Swaps in a minibinder against a nuclear transport factor 2 family protein

The target is a nuclear transport factor 2 family protein from Pseudomonadota.

Target sequence: MDVTLDSIERETEAILAVERRRQHALIAVDLGALDALFAEDLVHVHSTGRVHDKTALLRHIERKRGFIAIERGALTIRIEGAFAVMTGPMRSLMREADGSTAWMPSFVTQVLRRDAHGWRFISFQLTVDREA

Starting binder sequence: GEVTYEDFVDLNPDEIAEAASRLADEVLSEDASSPGGGTPAERRERLFRAAVILNAVKRRQDARVRAAGRKPADDRLARILEALIEPIEDELNL

The predicted pose of the binder on its target:
């Protein structure tokens, strides 16, 4: 099946909307929304190499309640059939142990899969930007 | 020197748990105010490095457990490693 320009634009907008919903759900600790956005076969790789499946990730998010704000810069989205690869920066405002807040800059690769209900995340991996 | 992933490669499960516990205790007992603790950035780097090493050790154990047809959640060493990693990553706010 050929993908038309209008179809690509429509699916790109849908993917961006899903990413915005993920950000809002993380900040609100809305586990129901996250459950709907994550595929059952999700693999989430943290910057330290810690690997979570969907169940472990949702438990982790509930326990941490860590995000105050999330900013994304320019996102590159490539759609290949029922799959999409999205890359770009992610700055996360986090509450530190001492009560202060700090931005944590990173660069992220995400993979999504389209099904009958829309786009869902199947993979997430980030590299934290570190001083060199 | 410093602990590396290679220090775990030839250890049995009890030795892995002990070495992992020592690494976690070492990096979690440090702070910016203690002698030899260094700057906050240096402490964060040590915590991050420890988390990377221990996650690599845990991924290896998880793979062994799954290859044996078992779940990591039911494996004693995998559970110990998870418990050691969690506070390090909490300190990193990850």
């Amino acid at each position: 099946m050929d993908v038309t320009l209008d179809s690509i634009e429509r699916e790109t907008e849908a993917i961006l909307a899903v990413e915005r919903r993920r950000q809002h759900a993380l900040i609100a600790v809305d586990l129901g929304a996250l459950d709907a956005l994550f595929a059952e076969d999700l693999v989430h790789v943290h910057s330290t190499g810690r690997v979570h499946d969907k169940t472990a990730l949702l438990r982790h998010i509930e326990r941490k309640r860590g995000f105050i704000a999330i900013e994304r810069g320019a996102l590159t989205i490539r759609i290949e059939g029922a799959f999409a690869v999205m890359t770009g920066p992610m700055r996360s405002l986090m509450r530190e142990a001492d009560g202060s807040t700090a931005w944590m800059p990173s660069f992220v690769t995400q993979v999504l899969r389209r099904d009958a209900h829309g786009w869902r995340f199947i993979s997430f991996q980030l590299t934290v930007d570190r001083e060199a | 020197g410093e602990v590396t992933y290679e220090d775990f490669v030839d250890l049995n499960p009890d030795e892995i748990a002990e070495a992992a516990s020592r690494l976690a205790d070492e990096v979690l007992s440090e702070d910016a105010s203690s002698p030899g603790g260094g700057t906050p950035a240096e402490r964060r780097e040590r915590l991050f490095r420890a988390a990377v090493i221990l996650n690599a050790v845990k991924r290896r154990q998880d793979a062994r457990v799954r290859a044996a047809g078992r779940k990591p959640a039911d494996d004693r060493l995998a559970r110990i490693l998870e418990a050691l990693i969690e506070p390090i990553e909490d300190e990193l706010n990850l």

All structures and binding effects here come from computed models of the complex, and none has been measured.

The first step makes the swap L92M in the starting binder, which serves as the reference until a variant betters it. Leu92, in the binder's fourth helix, only grazes the target's Thr48. The change leaves predicted affinity about the same. Methionine brushes Thr48 and the target's Glu96, so one marginal hydrophobic side chain seems simply to stand in for another. Leucine stays.

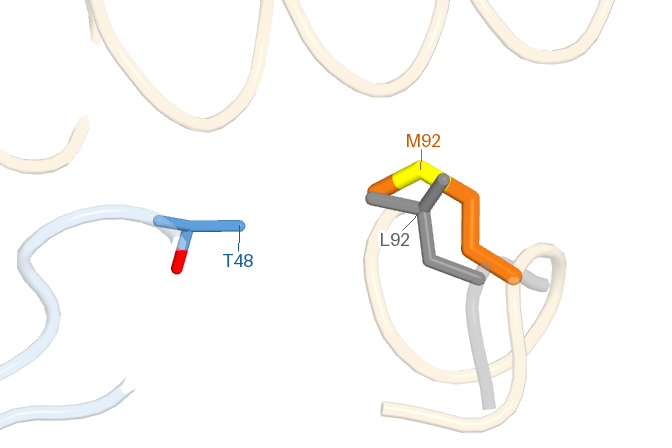
L92M beside target Thr48, with the old side chain in gray, the new one in orange and target residues in blue. In every panel, a dashed line is a polar contact in that particular model; the discussion ignores those that don't recur across predictions.

F48W changes a residue in the binder's third helix, where Phe48 rests against the target's Ser47, Thr48 and Arg130. The variant behaves in the model as a binder equivalent to the reference. Tryptophan keeps those neighbors and reaches the target's Val128, while binder Asn55 gains a hydrogen bond to the Thr48 backbone and binder Ile85 settles against target Arg50. There appears to be room for a larger ring but little reward, and the swap is not kept.

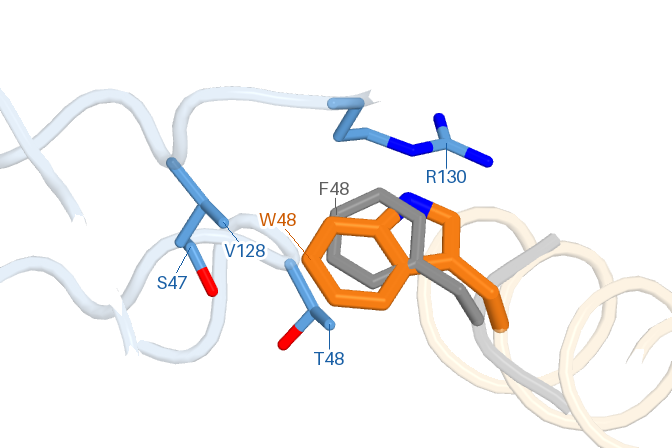
F48W with target Ser47, Thr48, Val128 and Arg130.

D90F replaces a fourth-helix aspartate that forms salt bridges with Arg63 and Lys64 on a target helix. The swap is predicted to weaken binding. Phenylalanine only skims Lys64, and packing is also lost between binder Glu86 and target Arg63 and between binder Leu94 and target Met104. A neutral ring probably cannot make up for a carboxylate facing these positive charges.

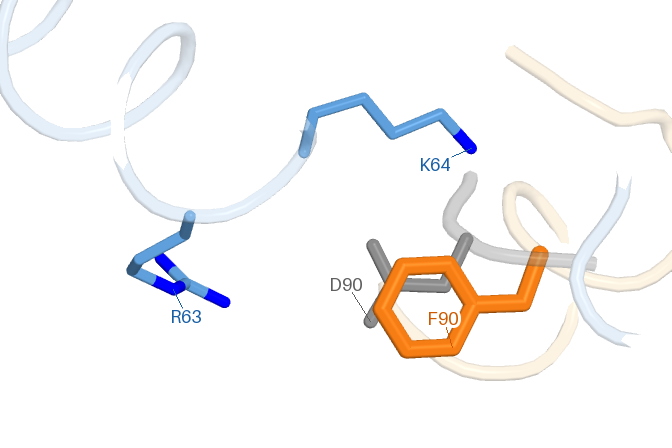
D90F with target Arg63 and Lys64.

R59Y acts on the third helix, where binder Arg59 hydrogen-bonds to the backbone of the target's Gly49 and lies against its Val51. With tyrosine in place, modelled binding is weaker than for the reference. The Val51 contact survives but the hydrogen bond does not, which suggests that arginine's long reach to the target backbone is what matters.

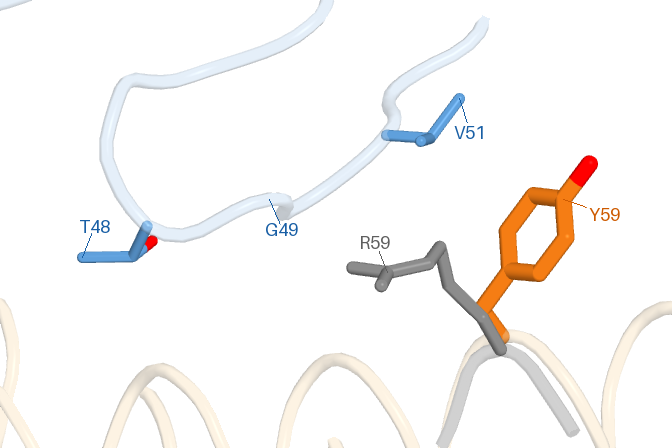
R59Y with target Thr48, Gly49 and Val51.

D90Y returns to the binder aspartate that pairs with the target's Arg63 and Lys64. If we introduce it, the prediction is looser binding. Tyrosine makes only a glancing contact with target Ala97, and binder Glu86 again stops packing against Arg63. Both aromatic swaps give up the salt bridges, so the missing negative charge is the likely common cause.

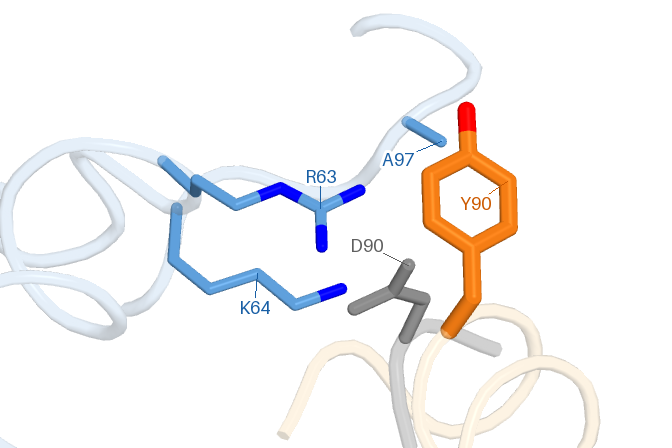
D90Y with target Arg63, Lys64 and Ala97.

E86D shortens a fourth-helix glutamate that lies along the target's Arg63 and forms a salt bridge with it. The change increases the binder's predicted affinity. Aspartate holds on to Arg63 and adds a salt bridge to target Arg50, so the shorter side chain seems better placed to serve both arginines. Binder Ile85 now packs against Arg50 while binder Glu89 ceases to, and binder Leu94 loses its contact with target Met104. The E86D variant becomes the reference.

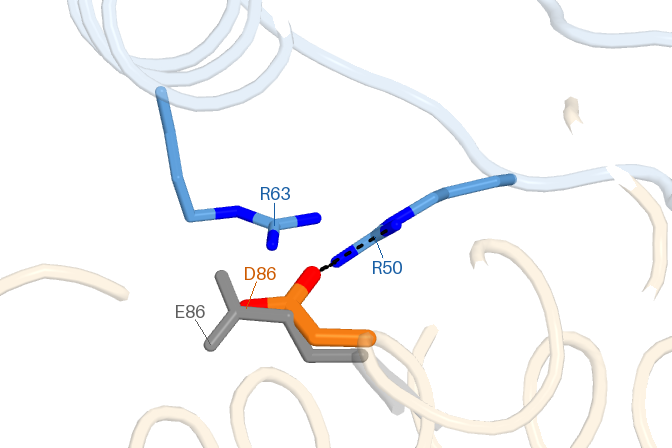
E86D with target Arg50 and Arg63.

F48Y adds a hydroxyl to binder Phe48, which in this reference contacts the target's Thr48 and Arg130. The variant is computed to bind about as well as the reference. Tyrosine stays on Thr48 and hydrogen-bonds to the backbone of target Ser47 but leaves Arg130, and the gain and loss may cancel. Phenylalanine is retained.

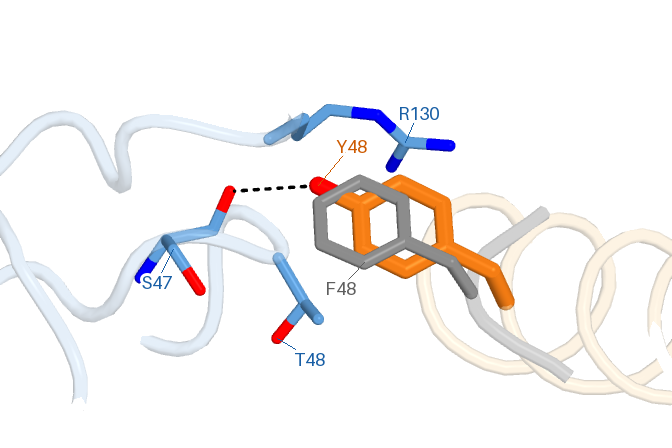
F48Y with target Ser47, Thr48 and Arg130.

E89I replaces a fourth-helix glutamate that packs against and hydrogen-bonds to the target's Thr48 and forms a salt bridge with its Arg50. The swap is predicted to weaken binding sharply. The model finds no reliable placement for the binder, so there are no new contacts to read. One possibility is that a branched, nonpolar side chain fits badly among these polar neighbors.

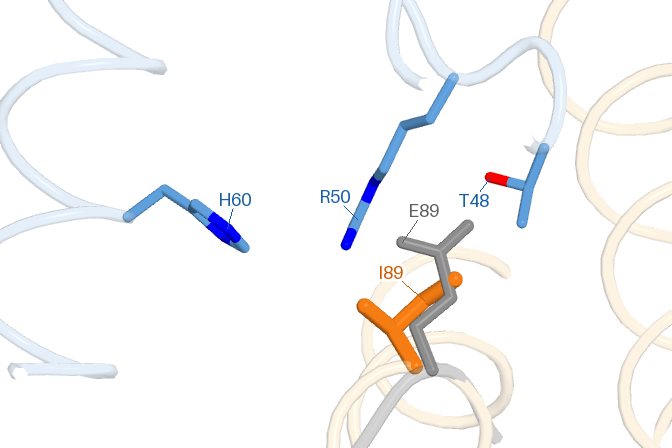
E89I with target Thr48, Arg50 and His60.

D86N removes the charge from the binder aspartate that bridges the target's Arg50 and Arg63. With asparagine in place, expected binding is about the same as for the reference. The amide hydrogen-bonds to both arginines and still lies against Arg63. Length and polar geometry therefore seem to count for more here than formal charge. Asp86 stays.

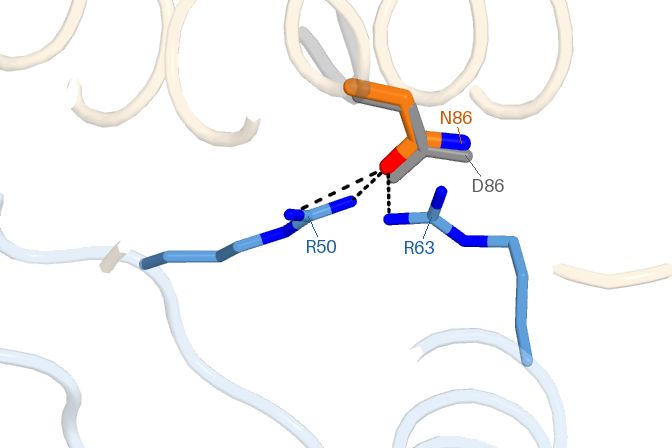
D86N with target Arg50 and Arg63.

E89S trims the binder glutamate that engages the target's Thr48 and Arg50. If we introduce it, the model shows tighter binding. Serine itself only brushes target Arg50 and His60, and the gains appear in the binder's terminal loop. There Asn93 picks up a hydrogen bond to target Lys64 and a contact with target Met94, while Leu94 gives up its backbone hydrogen bond to Lys64 and packs against Thr48. A small polar residue may let this end of the binder seat better, as isoleucine could not, and Glu89's own bonds look dispensable. The reference now carries E86D and E89S.

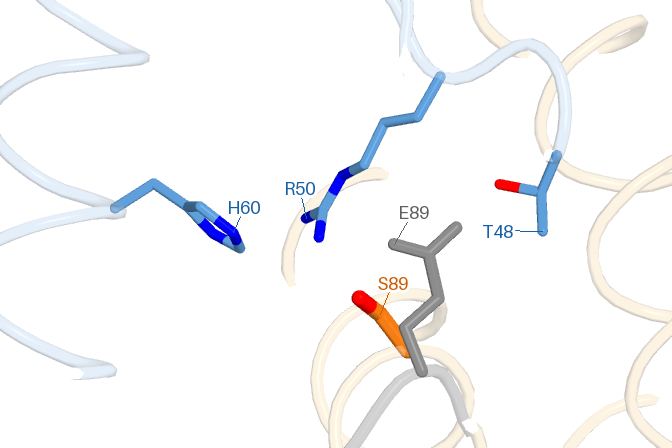
E89S with target Thr48, Arg50 and His60.

R59N shortens the binder arginine that reaches the backbone of target Gly49 and rests on target Val51. The change greatly decreases predicted affinity, and no dependable complex emerges. Asparagine can donate hydrogen bonds but is probably too short to span this gap. Together with the tyrosine result, that points to a need for a long, flexible donor.

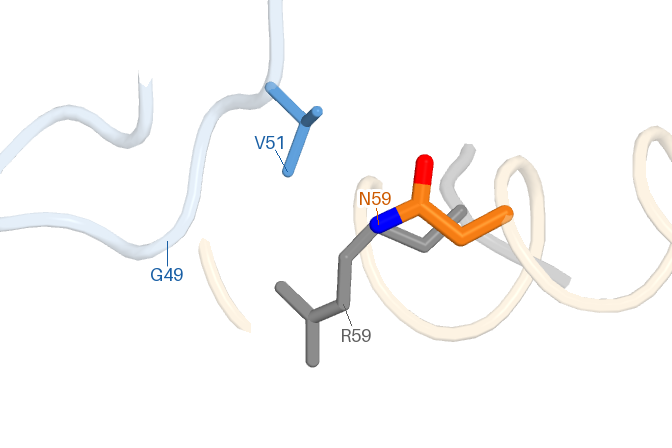
R59N, overlaid on the reference pose, with target Gly49 and Val51.

L94I alters the binder's terminal residue, which sits against the target's Thr48, Met104 and Val128. The variant behaves in the model as a poorer binder. Isoleucine keeps Thr48 and Met104 but misses Val128. The backbone of binder Ser89 gains a hydrogen bond to target Lys64, but hydrogen bonds are lost from binder Asn55 to the Thr48 backbone, binder Glu82 to target His52 and binder Asn93 to Lys64. Branching closer to the backbone likely fits this patch less well and disturbs the seating elsewhere.

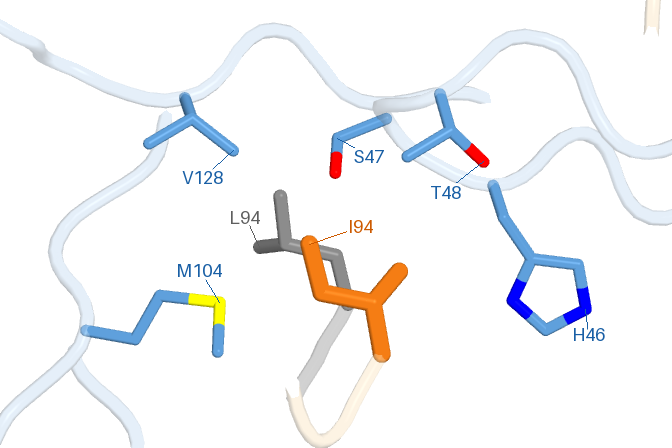
L94I with target His46, Ser47, Thr48, Met104 and Val128.

I85Q puts a polar side chain in place of a fourth-helix isoleucine that leans on the target's Arg50. The swap is predicted to weaken binding greatly. The binder shifts on the target, with glutamine touching target His46 and Arg50 and hydrogen-bonding to Thr48. Binder Leu81 now meets Arg50 and binder Glu82 pairs with target Arg63, but the binder loses Asn55's hydrogen bond to Thr48, Arg59's packing on Val51 and Asp86's salt bridge to Arg50. The new contacts seem to come at the cost of an arrangement that isoleucine helps hold.

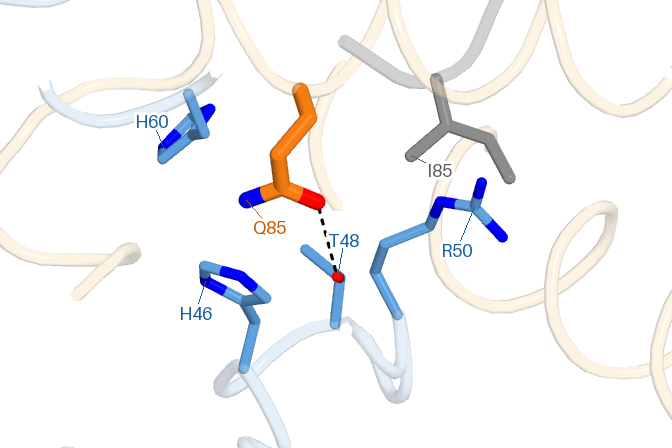
I85Q, with the reference binder overlaid on the variant's pose, and target His46, Thr48, Arg50 and His60.

D86E restores the original glutamate where binder Asp86 bridges the target's Arg50 and Arg63. With it in place, predicted binding is far weaker than for the reference, and the binder has no trustworthy placement. The starting design tolerated Glu86, but it also had Glu89 to engage Arg50. With Ser89, the binder probably relies on a short residue at 86 to help hold that arginine, so the benefit of E89S appears to depend on the earlier swap.

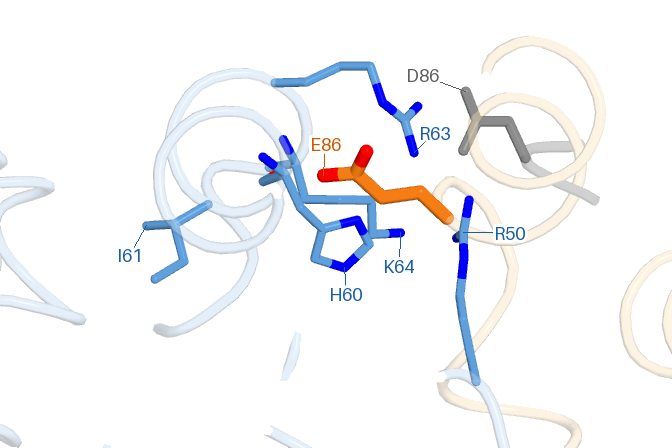
D86E, overlaid on the reference pose, with target Arg50, His60, Ile61, Arg63 and Lys64.

L92K places a positive charge at binder Leu92, which makes only light contact with target Thr48. If we introduce it, the prediction is much looser binding, with no credible docked structure. So faint a contact does not explain the loss. Since methionine was tolerated earlier, the position may need a nonpolar side chain, or lysine may be repelled by this arginine-rich face of the target.

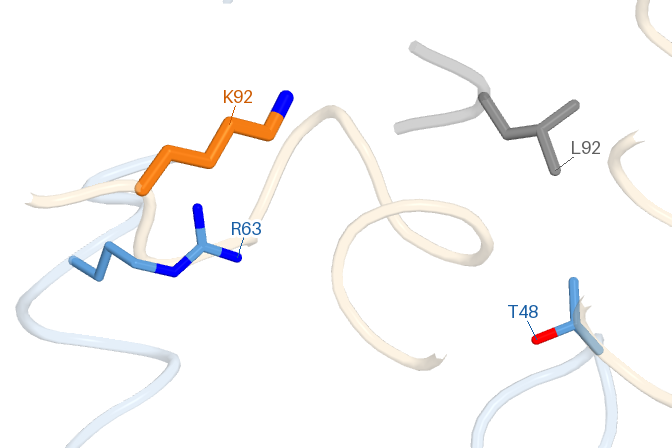
L92K, overlaid on the reference pose, with target Thr48 and Arg63.

N93Y changes a binder loop residue that hydrogen-bonds to the target's Lys64 and the backbone of its Arg95, and packs against its Met94 and Glu96. The change decreases predicted affinity. Tyrosine keeps the packing and extends it to target Met104, and the binder's Ser89 backbone bonds to Lys64, but asparagine's hydrogen bonds are gone. The compact amide seems to be worth more than the added surface of a ring.

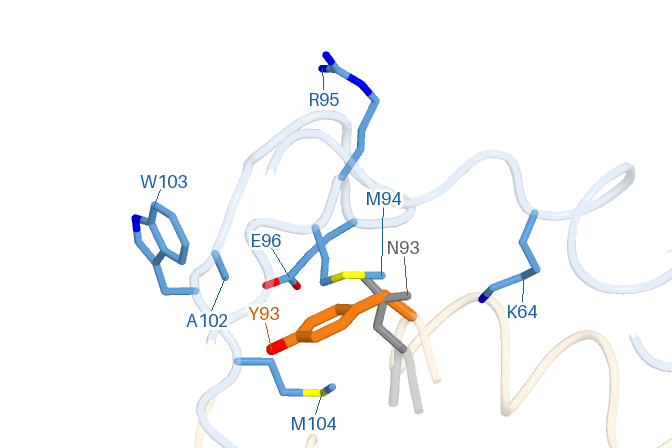
N93Y with target Lys64, Met94, Arg95, Glu96, Ala102, Trp103 and Met104.

F48Y is now tried in the Ser89 background, where binder Phe48 still contacts the target's Thr48 and Arg130. The variant is modelled as a binder on a par with the reference. Tyrosine touches only Thr48, and binder Val52 loses its contact with that residue. These losses appear to cost little, in keeping with the other aromatic swaps here, and the reference is unchanged.

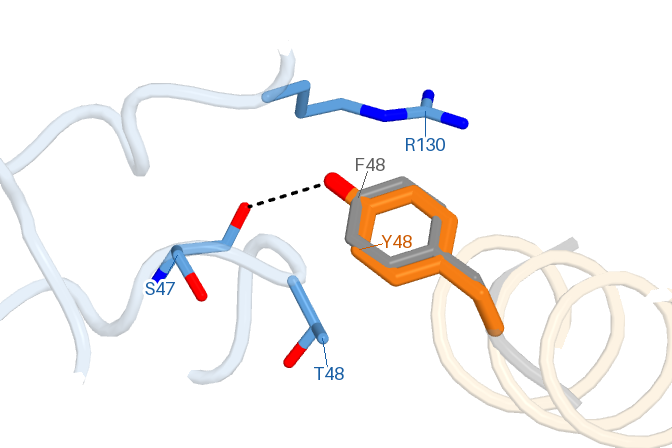
F48Y with target Ser47, Thr48 and Arg130.

N55Y enlarges a third-helix asparagine that hydrogen-bonds to both the side chain and backbone of target Thr48 and nestles against target Gly49 and Arg50. The swap is predicted to weaken binding severely, and the model cannot place the binder with confidence. Tyrosine is probably too bulky for this close approach and unable to reproduce the amide's bonds.

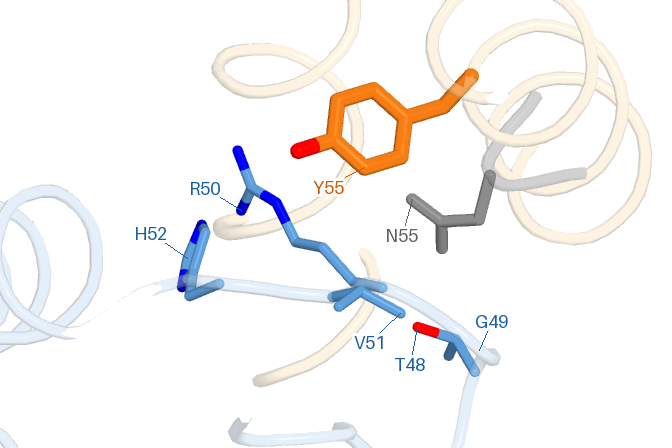
N55Y, overlaid on the reference pose, with target Thr48, Gly49, Arg50, Val51 and His52.

The best design carries E86D and E89S. It is predicted to bind far better than the starting design, and its interface is modelled with confidence.

Final binder sequence: GEVTYEDFVDLNPDEIAEAASRLADEVLSEDASSPGGGTPAERRERLFRAAVILNAVKRRQDARVRAAGRKPADDRLARILEALIDPISDELNL

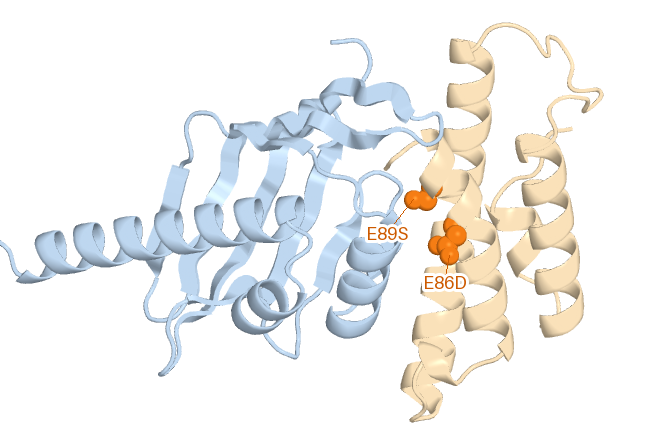
The final complex, with the target in pale blue, the binder in pale orange and the side chains that differ from the start as orange spheres.

The predictions favor a binder that grips the target from Thr48 to Val51 and complements its Arg50, Arg63 and Lys64. On the binder's third helix, that means the compact amide of Asn55 at target Thr48 and the long reach of Arg59 to the target's Gly49 backbone. Binder position 48 accepts any of the aromatics tried. Binder Glu45 pairs with target Arg130, and binder Ala51 and Val52 cover Thr48, though none of these was varied.

On the fourth helix, the models favor nonpolar Ile85 against target Arg50, a short polar residue at 86 between Arg50 and Arg63, a small serine at 89 alongside Asp86, and the negative charge of Asp90 facing Arg63 and Lys64. Binder Glu82, also untested, engages target Arg50 and His52. In the binder's terminal loop, the models prefer Asn93 for its hydrogen bonds and Leu94 for its fit against target Thr48, Met104 and Val128. They argue against aromatic rings at binder positions 55, 59, 90 and 93, a short side chain at 59, glutamine at 85, isoleucine at 89 or 94, lysine at 92, and glutamate at 86 once 89 is serine.